# Mutational analysis of a nanobody interface on a *Streptomyces* septum formation-related domain-containing protein

Target, septum formation-related domain-containing protein from *Streptomyces*: MPYTFFTAGSCFDHPQLNKSVTKPEARPCEGAHDGEAIGTLLLPDGLTGDSQISKAMRDGCKDPQAAAETRQVGGGPYYGYPIGPSMTFYQQGWRDYTCTLTASNHPGGTRLTGHLK

Starting nanobody, the first template, with both chains numbered sequentially as shown: QVQLVESGGGLVQAGGSLRLSCTASGYTDRINTMAWYRQAPGKERELVAAITRGGSTEYADSVKGRFTISRDNTKNTVSLQMDSLKPEDTAVYYCNALVVDLDEKVVFPFWGQGTQVTVSS

The predicted pose of the binder on its target:
């Protein structure tokens, strides 16, 4: 993969939530981390821009996000934060993206430890 | 619906300066964080700098002390002052706005079309 791609159960830090990284980076789940991957999906053909890709990922992750949130008895709030190709890689034919939950929507917020349930 | 338009890219000699600007339009009330990312050929897009609505800033280590992000919430404009430019800074620079939808609990990025910065040695 020419871009960051996590499979379900991978824990990570995100650059918009953690100052120590400039792209999503894998982390040990037993330590503090920003989020966890909850599943993977494929983007549809015919998208023409980075914002269309982001919308398609958000729409596709809606049900996996809801299912994962329902399993978290207590805790939260959790946020959906899909990870996938830029338009550059989409144009080369890449379609794989990752649905995730994060514990925060801003830097300096709540972090996770351990795996999601 | 947020649209982002970047400007200010160009060709510059190493050691020189550029100022990028990005203006957001549409449903801008929900923009939480504005940022600049960059993508060099064959590389993954990476964060350069980010600024929250409240003015808190974040920088990639590679640009600290050389780049300054600033934000005008009245004009919905984010700027990146780039000083002491190096050939390694050559990339397409993208404006980014993170919208937080509290009803759906989604962090949703909007992207500009990008502006090329080329730093010759």

Every structure, contact and effect on binding described here is the output of a structure prediction model; none has been measured in a laboratory.

## The CDR3 segment from Glu104 to Phe110

Trial 1 combines two mutations in the binder's CDR3, Lys105Ser and Pro109Ala. The double mutant is much less likely to bind, by the model, and the template stays as it is. In the template, the backbone of Lys105 hydrogen-bonds to the target's Gln65 and to the backbone of the target's Gly80, while Pro109 lies against the target's Ser54. The model no longer places the variant reliably, so neither new side chain has contacts to interpret. Both replacements are smaller, and lost bulk may contribute, but the pair cannot be separated.

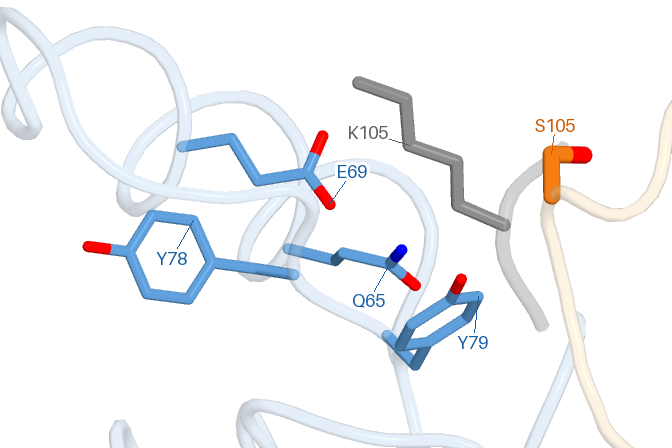
Binder mutation Lys105Ser, with the old side chain in gray, the new one in orange and target residues Gln65, Glu69, Tyr78 and Tyr79 in blue. The close-ups each come from a single predicted structure, whose polar contacts are dashed; only those that persist from model to model count as bonds in the text.

Trial 2 brings together Glu104Ser, Val107His and Phe110Val, all in CDR3. Computed binding goes down sharply, and the template is kept. Glu104 forms a salt bridge with the target's Lys62, and its backbone hydrogen-bonds to Gln65. Val107 rests on the target's Tyr79, Tyr81 and Asn105 and pairs through its backbone with Gly80; Phe110 has only marginal contact with the target's Ser51. No dependable pose emerges for the variant. Serine cannot supply the negative charge that faces Lys62, which is one plausible factor among three simultaneous changes.

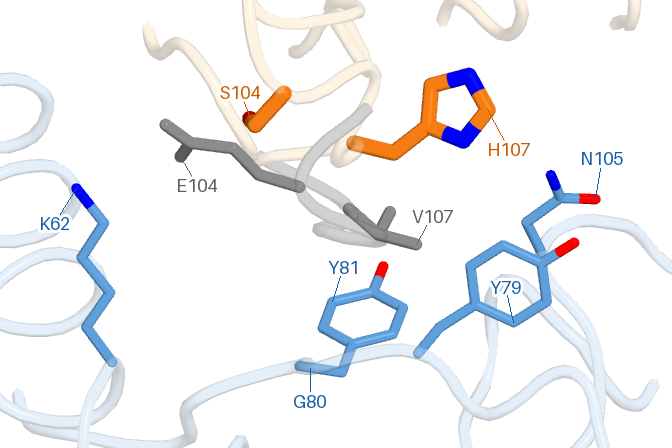
Binder mutations Val107His and Glu104Ser near target residues Lys62, Tyr79, Gly80, Tyr81 and Asn105.

Trial 3 joins Thr52Tyr in CDR2 to Lys105Phe and Pro109Asp in CDR3. This combination is predicted to be highly damaging, and the template is unchanged. Thr52 sits at the margin of the interface, with slight contact to the target's Pro107, whereas Lys105 and Pro109 hold the Gln65, Gly80 and Ser54 contacts already described. The model finds no trustworthy placement for the variant. Phenylalanine removes a positive charge at 105 and aspartate adds a negative one at 109; either could matter, and the trial does not say which does.

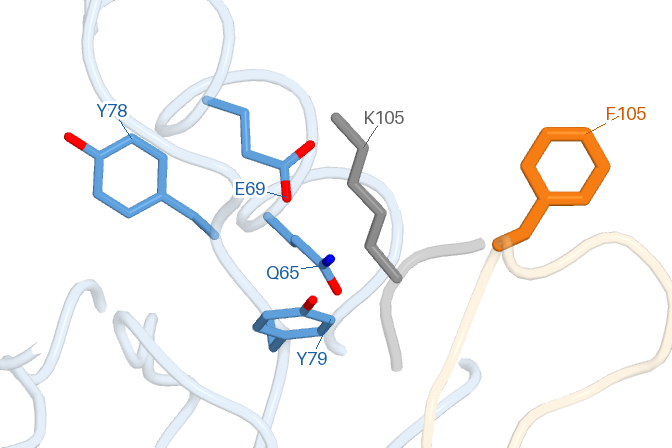
Binder mutation Lys105Phe near target residues Gln65, Glu69, Tyr78 and Tyr79.

## Leu98 and Pro109

Trial 4 makes a single mutation at the start of CDR3, Leu98Ile. Predicted binding is greatly reduced, and the template stands. Leu98 packs against the target's Gln16 and Tyr81. Isoleucine is equally nonpolar and has the same number of atoms, yet the model loses confidence in the pose. The difference in side-chain shape is the likeliest explanation, since polarity and size barely change.

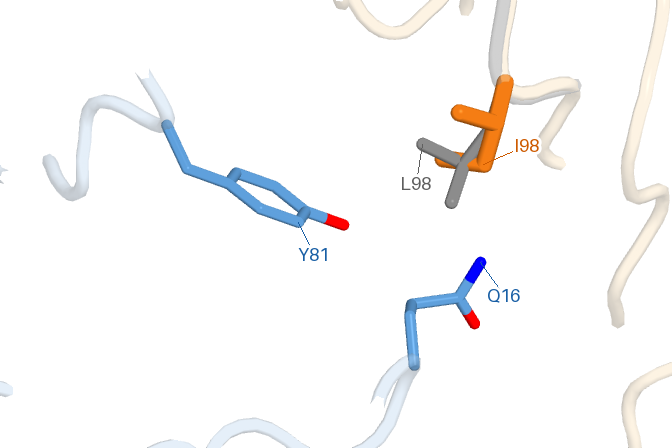
Binder mutation Leu98Ile near target residues Gln16 and Tyr81.

Trial 5 returns to Pro109 with the single mutation Pro109Gly. The variant is far less likely to bind, by the model, so the template is retained. Proline's ring packs on the target's Ser54; glycine has no side chain to do so, and the predicted complex becomes unreliable. Here the effect belongs to position 109 alone, and the missing nonpolar surface is a reasonable inference.

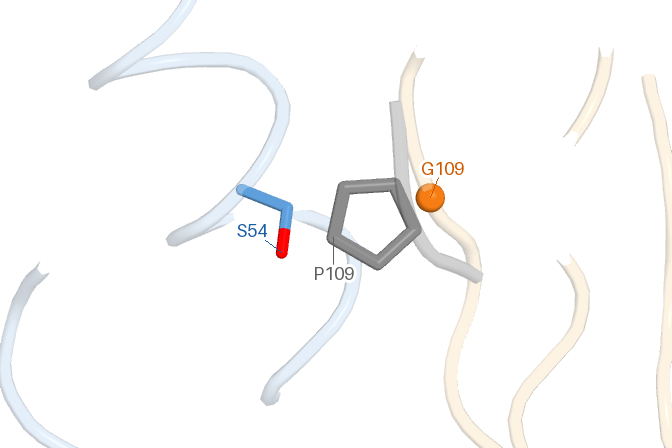
Binder mutation Pro109Gly near target residue Ser54.

Trial 6 tests Leu98Val. It is predicted to be strongly damaging, and the template does not change. The binder shifts on the target, and Val98 keeps no lasting contact with Gln16 or Tyr81. Other contacts disappear too: the packing of Tyr37 on Gln16, the backbone hydrogen bond from Glu104 to Gln65, and the packing of Pro109 on Ser54. Valine is shorter than leucine and probably cannot fill the same space.

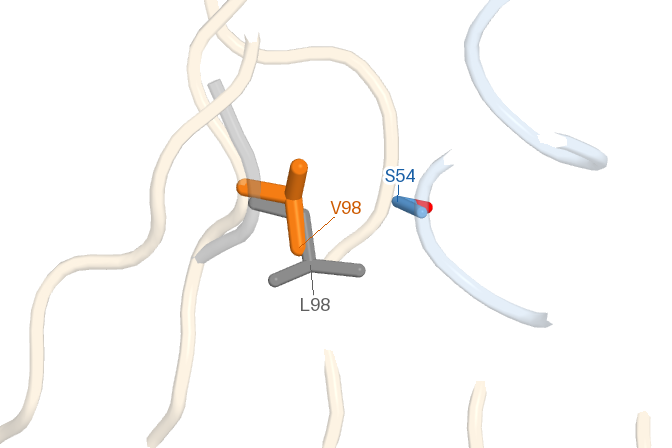
Binder mutation Leu98Val, with target residue Ser54 shown.

Trial 7 takes position 98 to its smallest option, Leu98Gly. Computed binding goes down, clearly though less drastically than with isoleucine or valine, and the template remains. Gly98 loses the packing on Gln16 and Tyr81, and framework residue Tyr37 no longer packs on Gln16. Loss of the side chain fits the decline, but the contacts do not explain why glycine fares less badly than the two larger replacements.

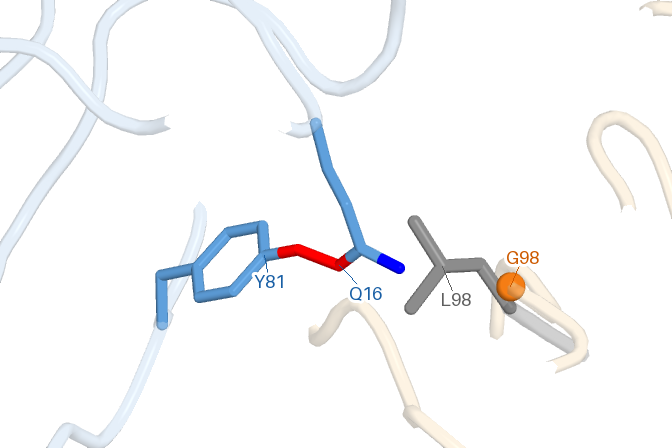
Binder mutation Leu98Gly near target residues Gln16 and Tyr81.

## Phe110 and the CDR2 position 58

Trial 8 makes the mutation Phe110Arg at the end of CDR3. The model rates the variant much less likely to bind, and the template is kept. Phe110 has little direct contact with the target, just a marginal one with Ser51, yet the arginine variant has no settled pose. Exchanging an aromatic, nonpolar side chain for a charged one may disturb the surroundings of this residue, although the contact list cannot confirm it.

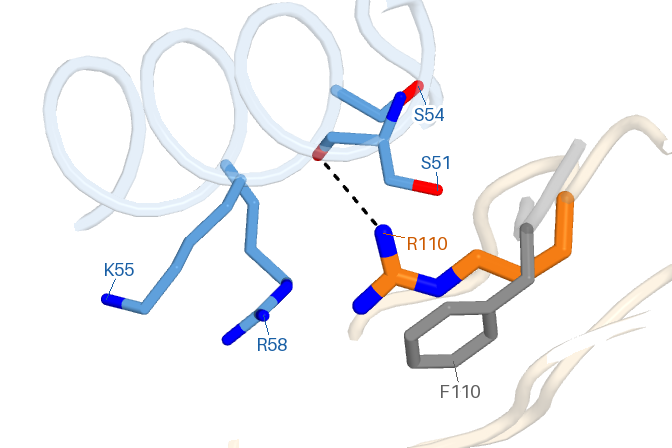
Binder mutation Phe110Arg near target residues Ser51, Ser54, Lys55 and Arg58.

Trial 9 makes the mutation Glu58Asp in CDR2. The variant is more likely to bind, by the model, and becomes the new template. Glu58 packs on the target's Lys19, and Asp58 does the same. The shorter side chain keeps the negative charge beside a positive lysine, which suits this spot. A hydrogen bond from Tyr37 to Gln16 is lost, however, so the contacts do not account for the gain itself.

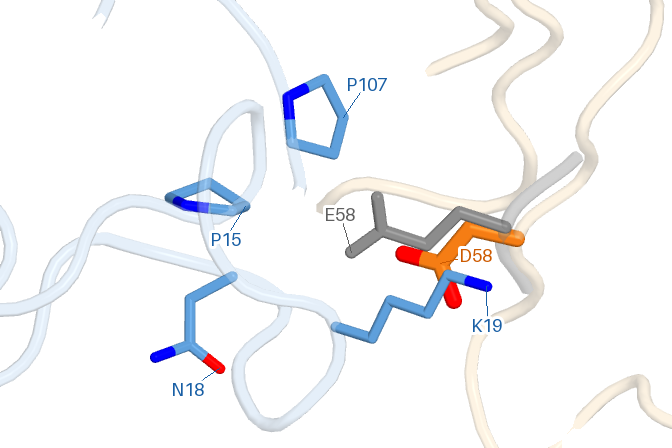
Binder mutation Glu58Asp near target residues Pro15, Asn18, Lys19 and Pro107.

## The CDR3 positions 102, 105 and 107

Trial 10 introduces Leu102Gly into the Asp58 template. Predicted binding falls steeply, and the template is not replaced. Leu102 only grazes the target's Asn105, and Gly102 has no steady contact at all. The hydrogen bond from the Asn32 side chain in CDR1 to the backbone of Asn105 also goes. Losing the bulk at 102 may matter more than these small contact changes suggest.

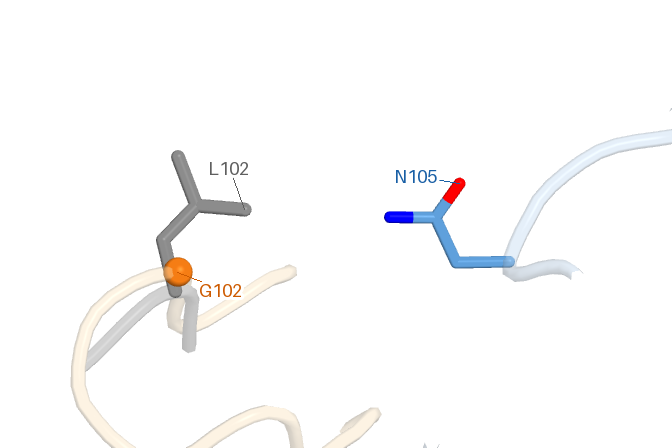
Binder mutation Leu102Gly near target residue Asn105.

Trial 11 combines Leu102Arg, Lys105Arg and Val107Ile. Together they are predicted to be advantageous, and all three are carried forward in a new template. Arg105 preserves the backbone hydrogen bonds to Gln65 and Gly80 while adding a salt bridge with the target's Glu69 and packing on Tyr79. Ile107 retains the contacts of Val107 with Tyr79, Tyr81, Asn105 and Gly80, and nearby Val100 now packs on Tyr79. Arg102 makes no steady contact, and the Asn32 hydrogen bond is again absent. The opposite charges of Arg105 and Glu69 offer a sensible reason for the gain, but the three mutations are not tested separately.

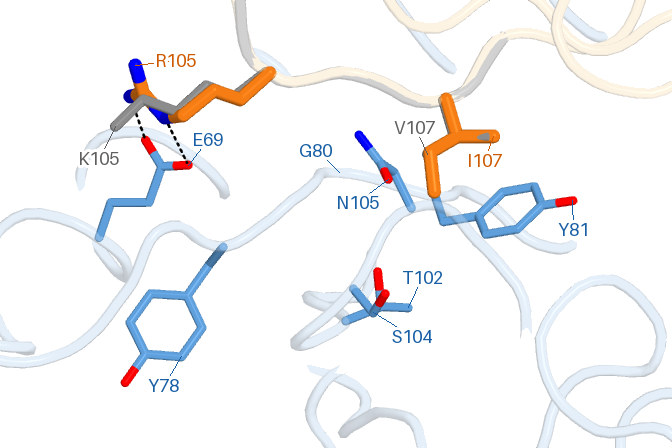
Binder mutations Val107Ile and Lys105Arg near target residues Glu69, Tyr78, Gly80, Tyr81, Thr102, Ser104 and Asn105.

## Ala50, Phe110, Pro109 and Arg105

Trial 12 pairs Ala50Gly in CDR2 with Phe110Arg in CDR3. Computed binding goes down by a large margin, and the template holds. Ala50 is only marginally in contact with Gln16, and Phe110 with Ser51; the variant itself has no dependable pose. Phe110Arg alone is similarly damaging in the starting design, so it may account for the result here, while the share of Ala50Gly remains unknown.

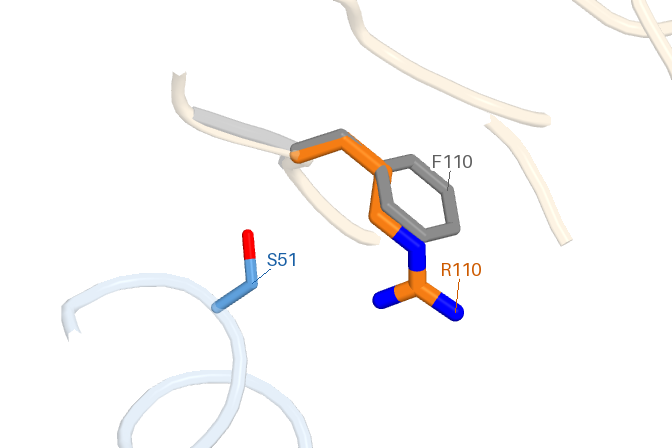
Binder mutation Phe110Arg near target residue Ser51.

Trial 13 makes the mutation Pro109Glu. The variant is much less likely to bind, by the model, and the template is unaltered. Pro109 packs on Ser54 and hydrogen-bonds to it through its backbone. Glu109 instead hydrogen-bonds to Ser54 and forms a salt bridge with the target's Arg58, but the binder adopts a different pose. New polar contacts evidently do not compensate in the model, perhaps because the compact nonpolar proline is gone.

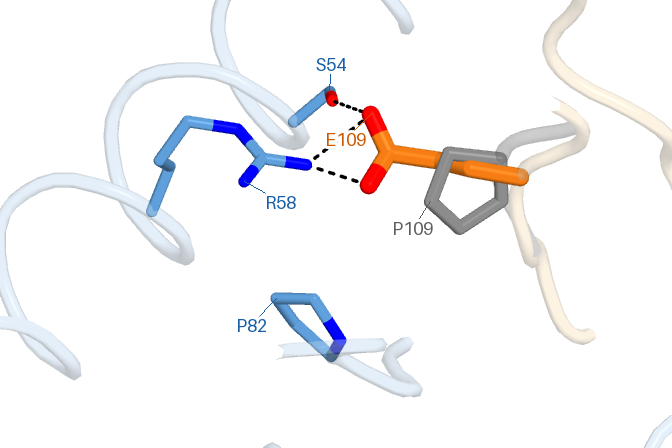
Binder mutation Pro109Glu near target residues Ser54, Arg58 and Pro82.

Trial 14 replaces the newly acquired arginine through Arg105Gly. This is predicted to be severely damaging, and the template persists. Arg105 contributes the salt bridge with Glu69, packing on Tyr79, and backbone hydrogen bonds to Gln65 and Gly80. With glycine, the pose is no longer reliable. Glycine offers neither charge nor side-chain bulk, so loss of the contacts to Glu69 and Tyr79 is a likely cause.

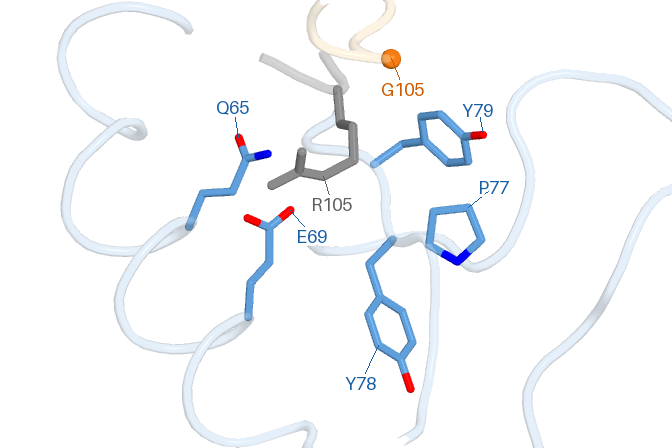
Binder mutation Arg105Gly near target residues Gln65, Glu69, Pro77, Tyr78 and Tyr79.

## CDR2 and the surroundings of Gln16

Trial 15 makes the mutation Asp58Gln. Predicted binding is heavily reduced, and the template stays. Asp58 packs on Lys19; the glutamine variant yields no convincing placement. Glutamine is polar but neutral, so the missing negative charge opposite Lys19 is the simplest inference.

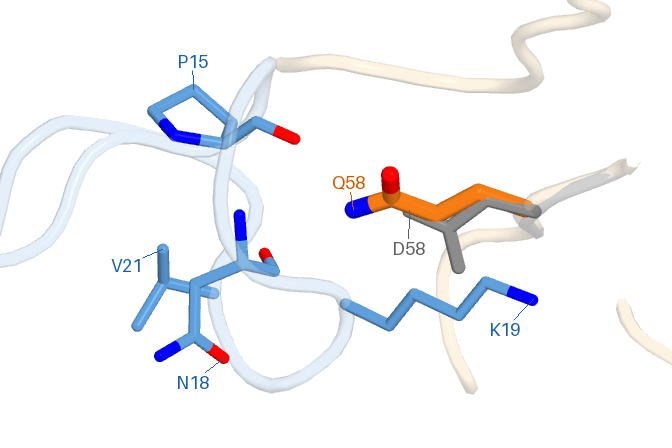
Binder mutation Asp58Gln near target residues Pro15, Asn18, Lys19 and Val21.

Trial 16 combines Ala35Ser in CDR1 with Thr57His in CDR2. The pair is more likely to bind, by the model, and both mutations enter the new template. Ala35 has slight contact with Gln16, whereas Ser35 hydrogen-bonds to it. His57 makes no steady contact, and the backbone hydrogen bond from residue 57 to Lys19 is lost, as is one from Asn96 to Gln16. A polar serine beside a polar glutamine is a plausible source of benefit, but the two mutations are not separated.

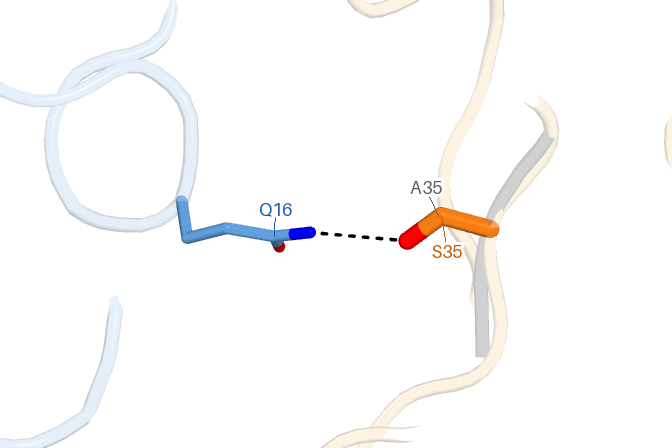
Binder mutation Ala35Ser near target residue Gln16.

Trial 17 combines Asn96Asp and Asp101Glu in CDR3. Computed binding drops markedly, and the template is not updated. Asn96 lies at the edge of the Gln16 contact, and Asp101 forms a salt bridge with Arg58. The variant has no secure pose. Glutamate keeps the charge at 101 but is longer, while aspartate adds a charge at 96; which change does the harm is unresolved.

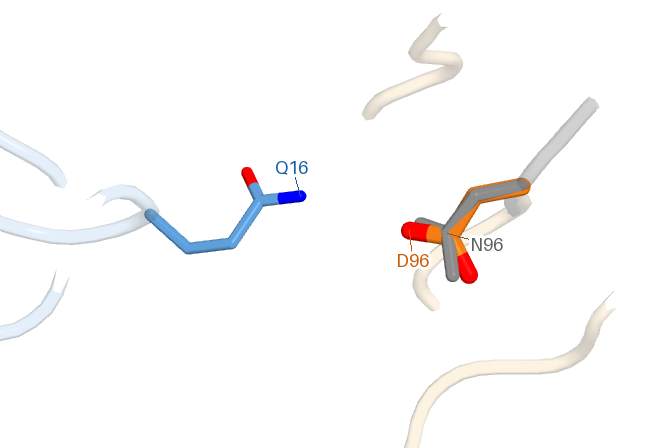
Binder mutation Asn96Asp near target residue Gln16.

## The complete interface

The best design overall is the template from trial 16, carrying Ala35Ser, Thr57His, Glu58Asp, Leu102Arg, Lys105Arg and Val107Ile. It is much more likely to bind than the starting nanobody, by the model: QVQLVESGGGLVQAGGSLRLSCTASGYTDRINTMSWYRQAPGKERELVAAITRGGSHDYADSVKGRFTISRDNTKNTVSLQMDSLKPEDTAVYYCNALVVDRDERVIFPFWGQGTQVTVSS

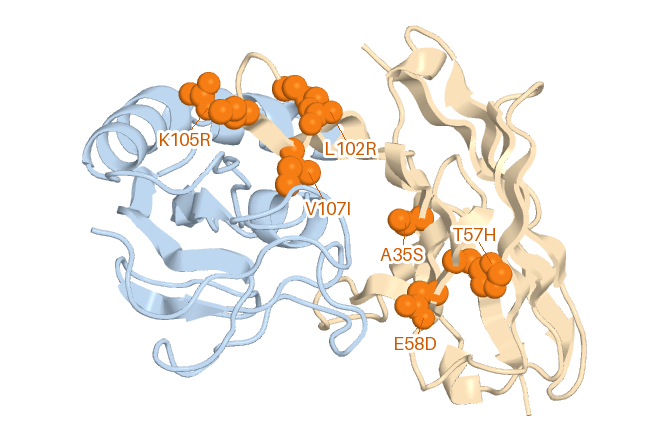
The whole final complex, with the target in pale blue, the binder in pale orange and the side chains that differ from the start as orange spheres.

## What this target wants from a binder

The predictions favor a nonpolar CDR3 surface flanked by well-placed charges. Position 98 calls for leucine specifically: isoleucine, valine and glycine all lower predicted binding. Position 109 favors proline, since glycine and glutamate each fail alone, and alanine and aspartate fail in combinations. Position 110 is best left as phenylalanine; arginine is damaging by itself, despite the residue's small direct contact.

Charge matters around these residues. Position 58 needs a negative side chain near the target's Lys19, with aspartate preferred to glutamate and neutral glutamine disfavored. Position 105 favors arginine, which can reach Glu69 and Tyr79; glycine is clearly poor there, though the advantage of arginine over lysine is seen only alongside other mutations. At 107, valine and isoleucine both suit the surface formed by Tyr79, Tyr81 and Asn105, and histidine appears only in a failed combination. Position 102 should not be glycine, while arginine is accepted within a favorable set.

Serine at 35 is a promising partner for Gln16, with the caveat that it arrives together with His57. Framework residues Glu44, Arg45 and Leu47 also make many predicted contacts, but no trial changes them, so keeping them is a precaution rather than a tested lesson.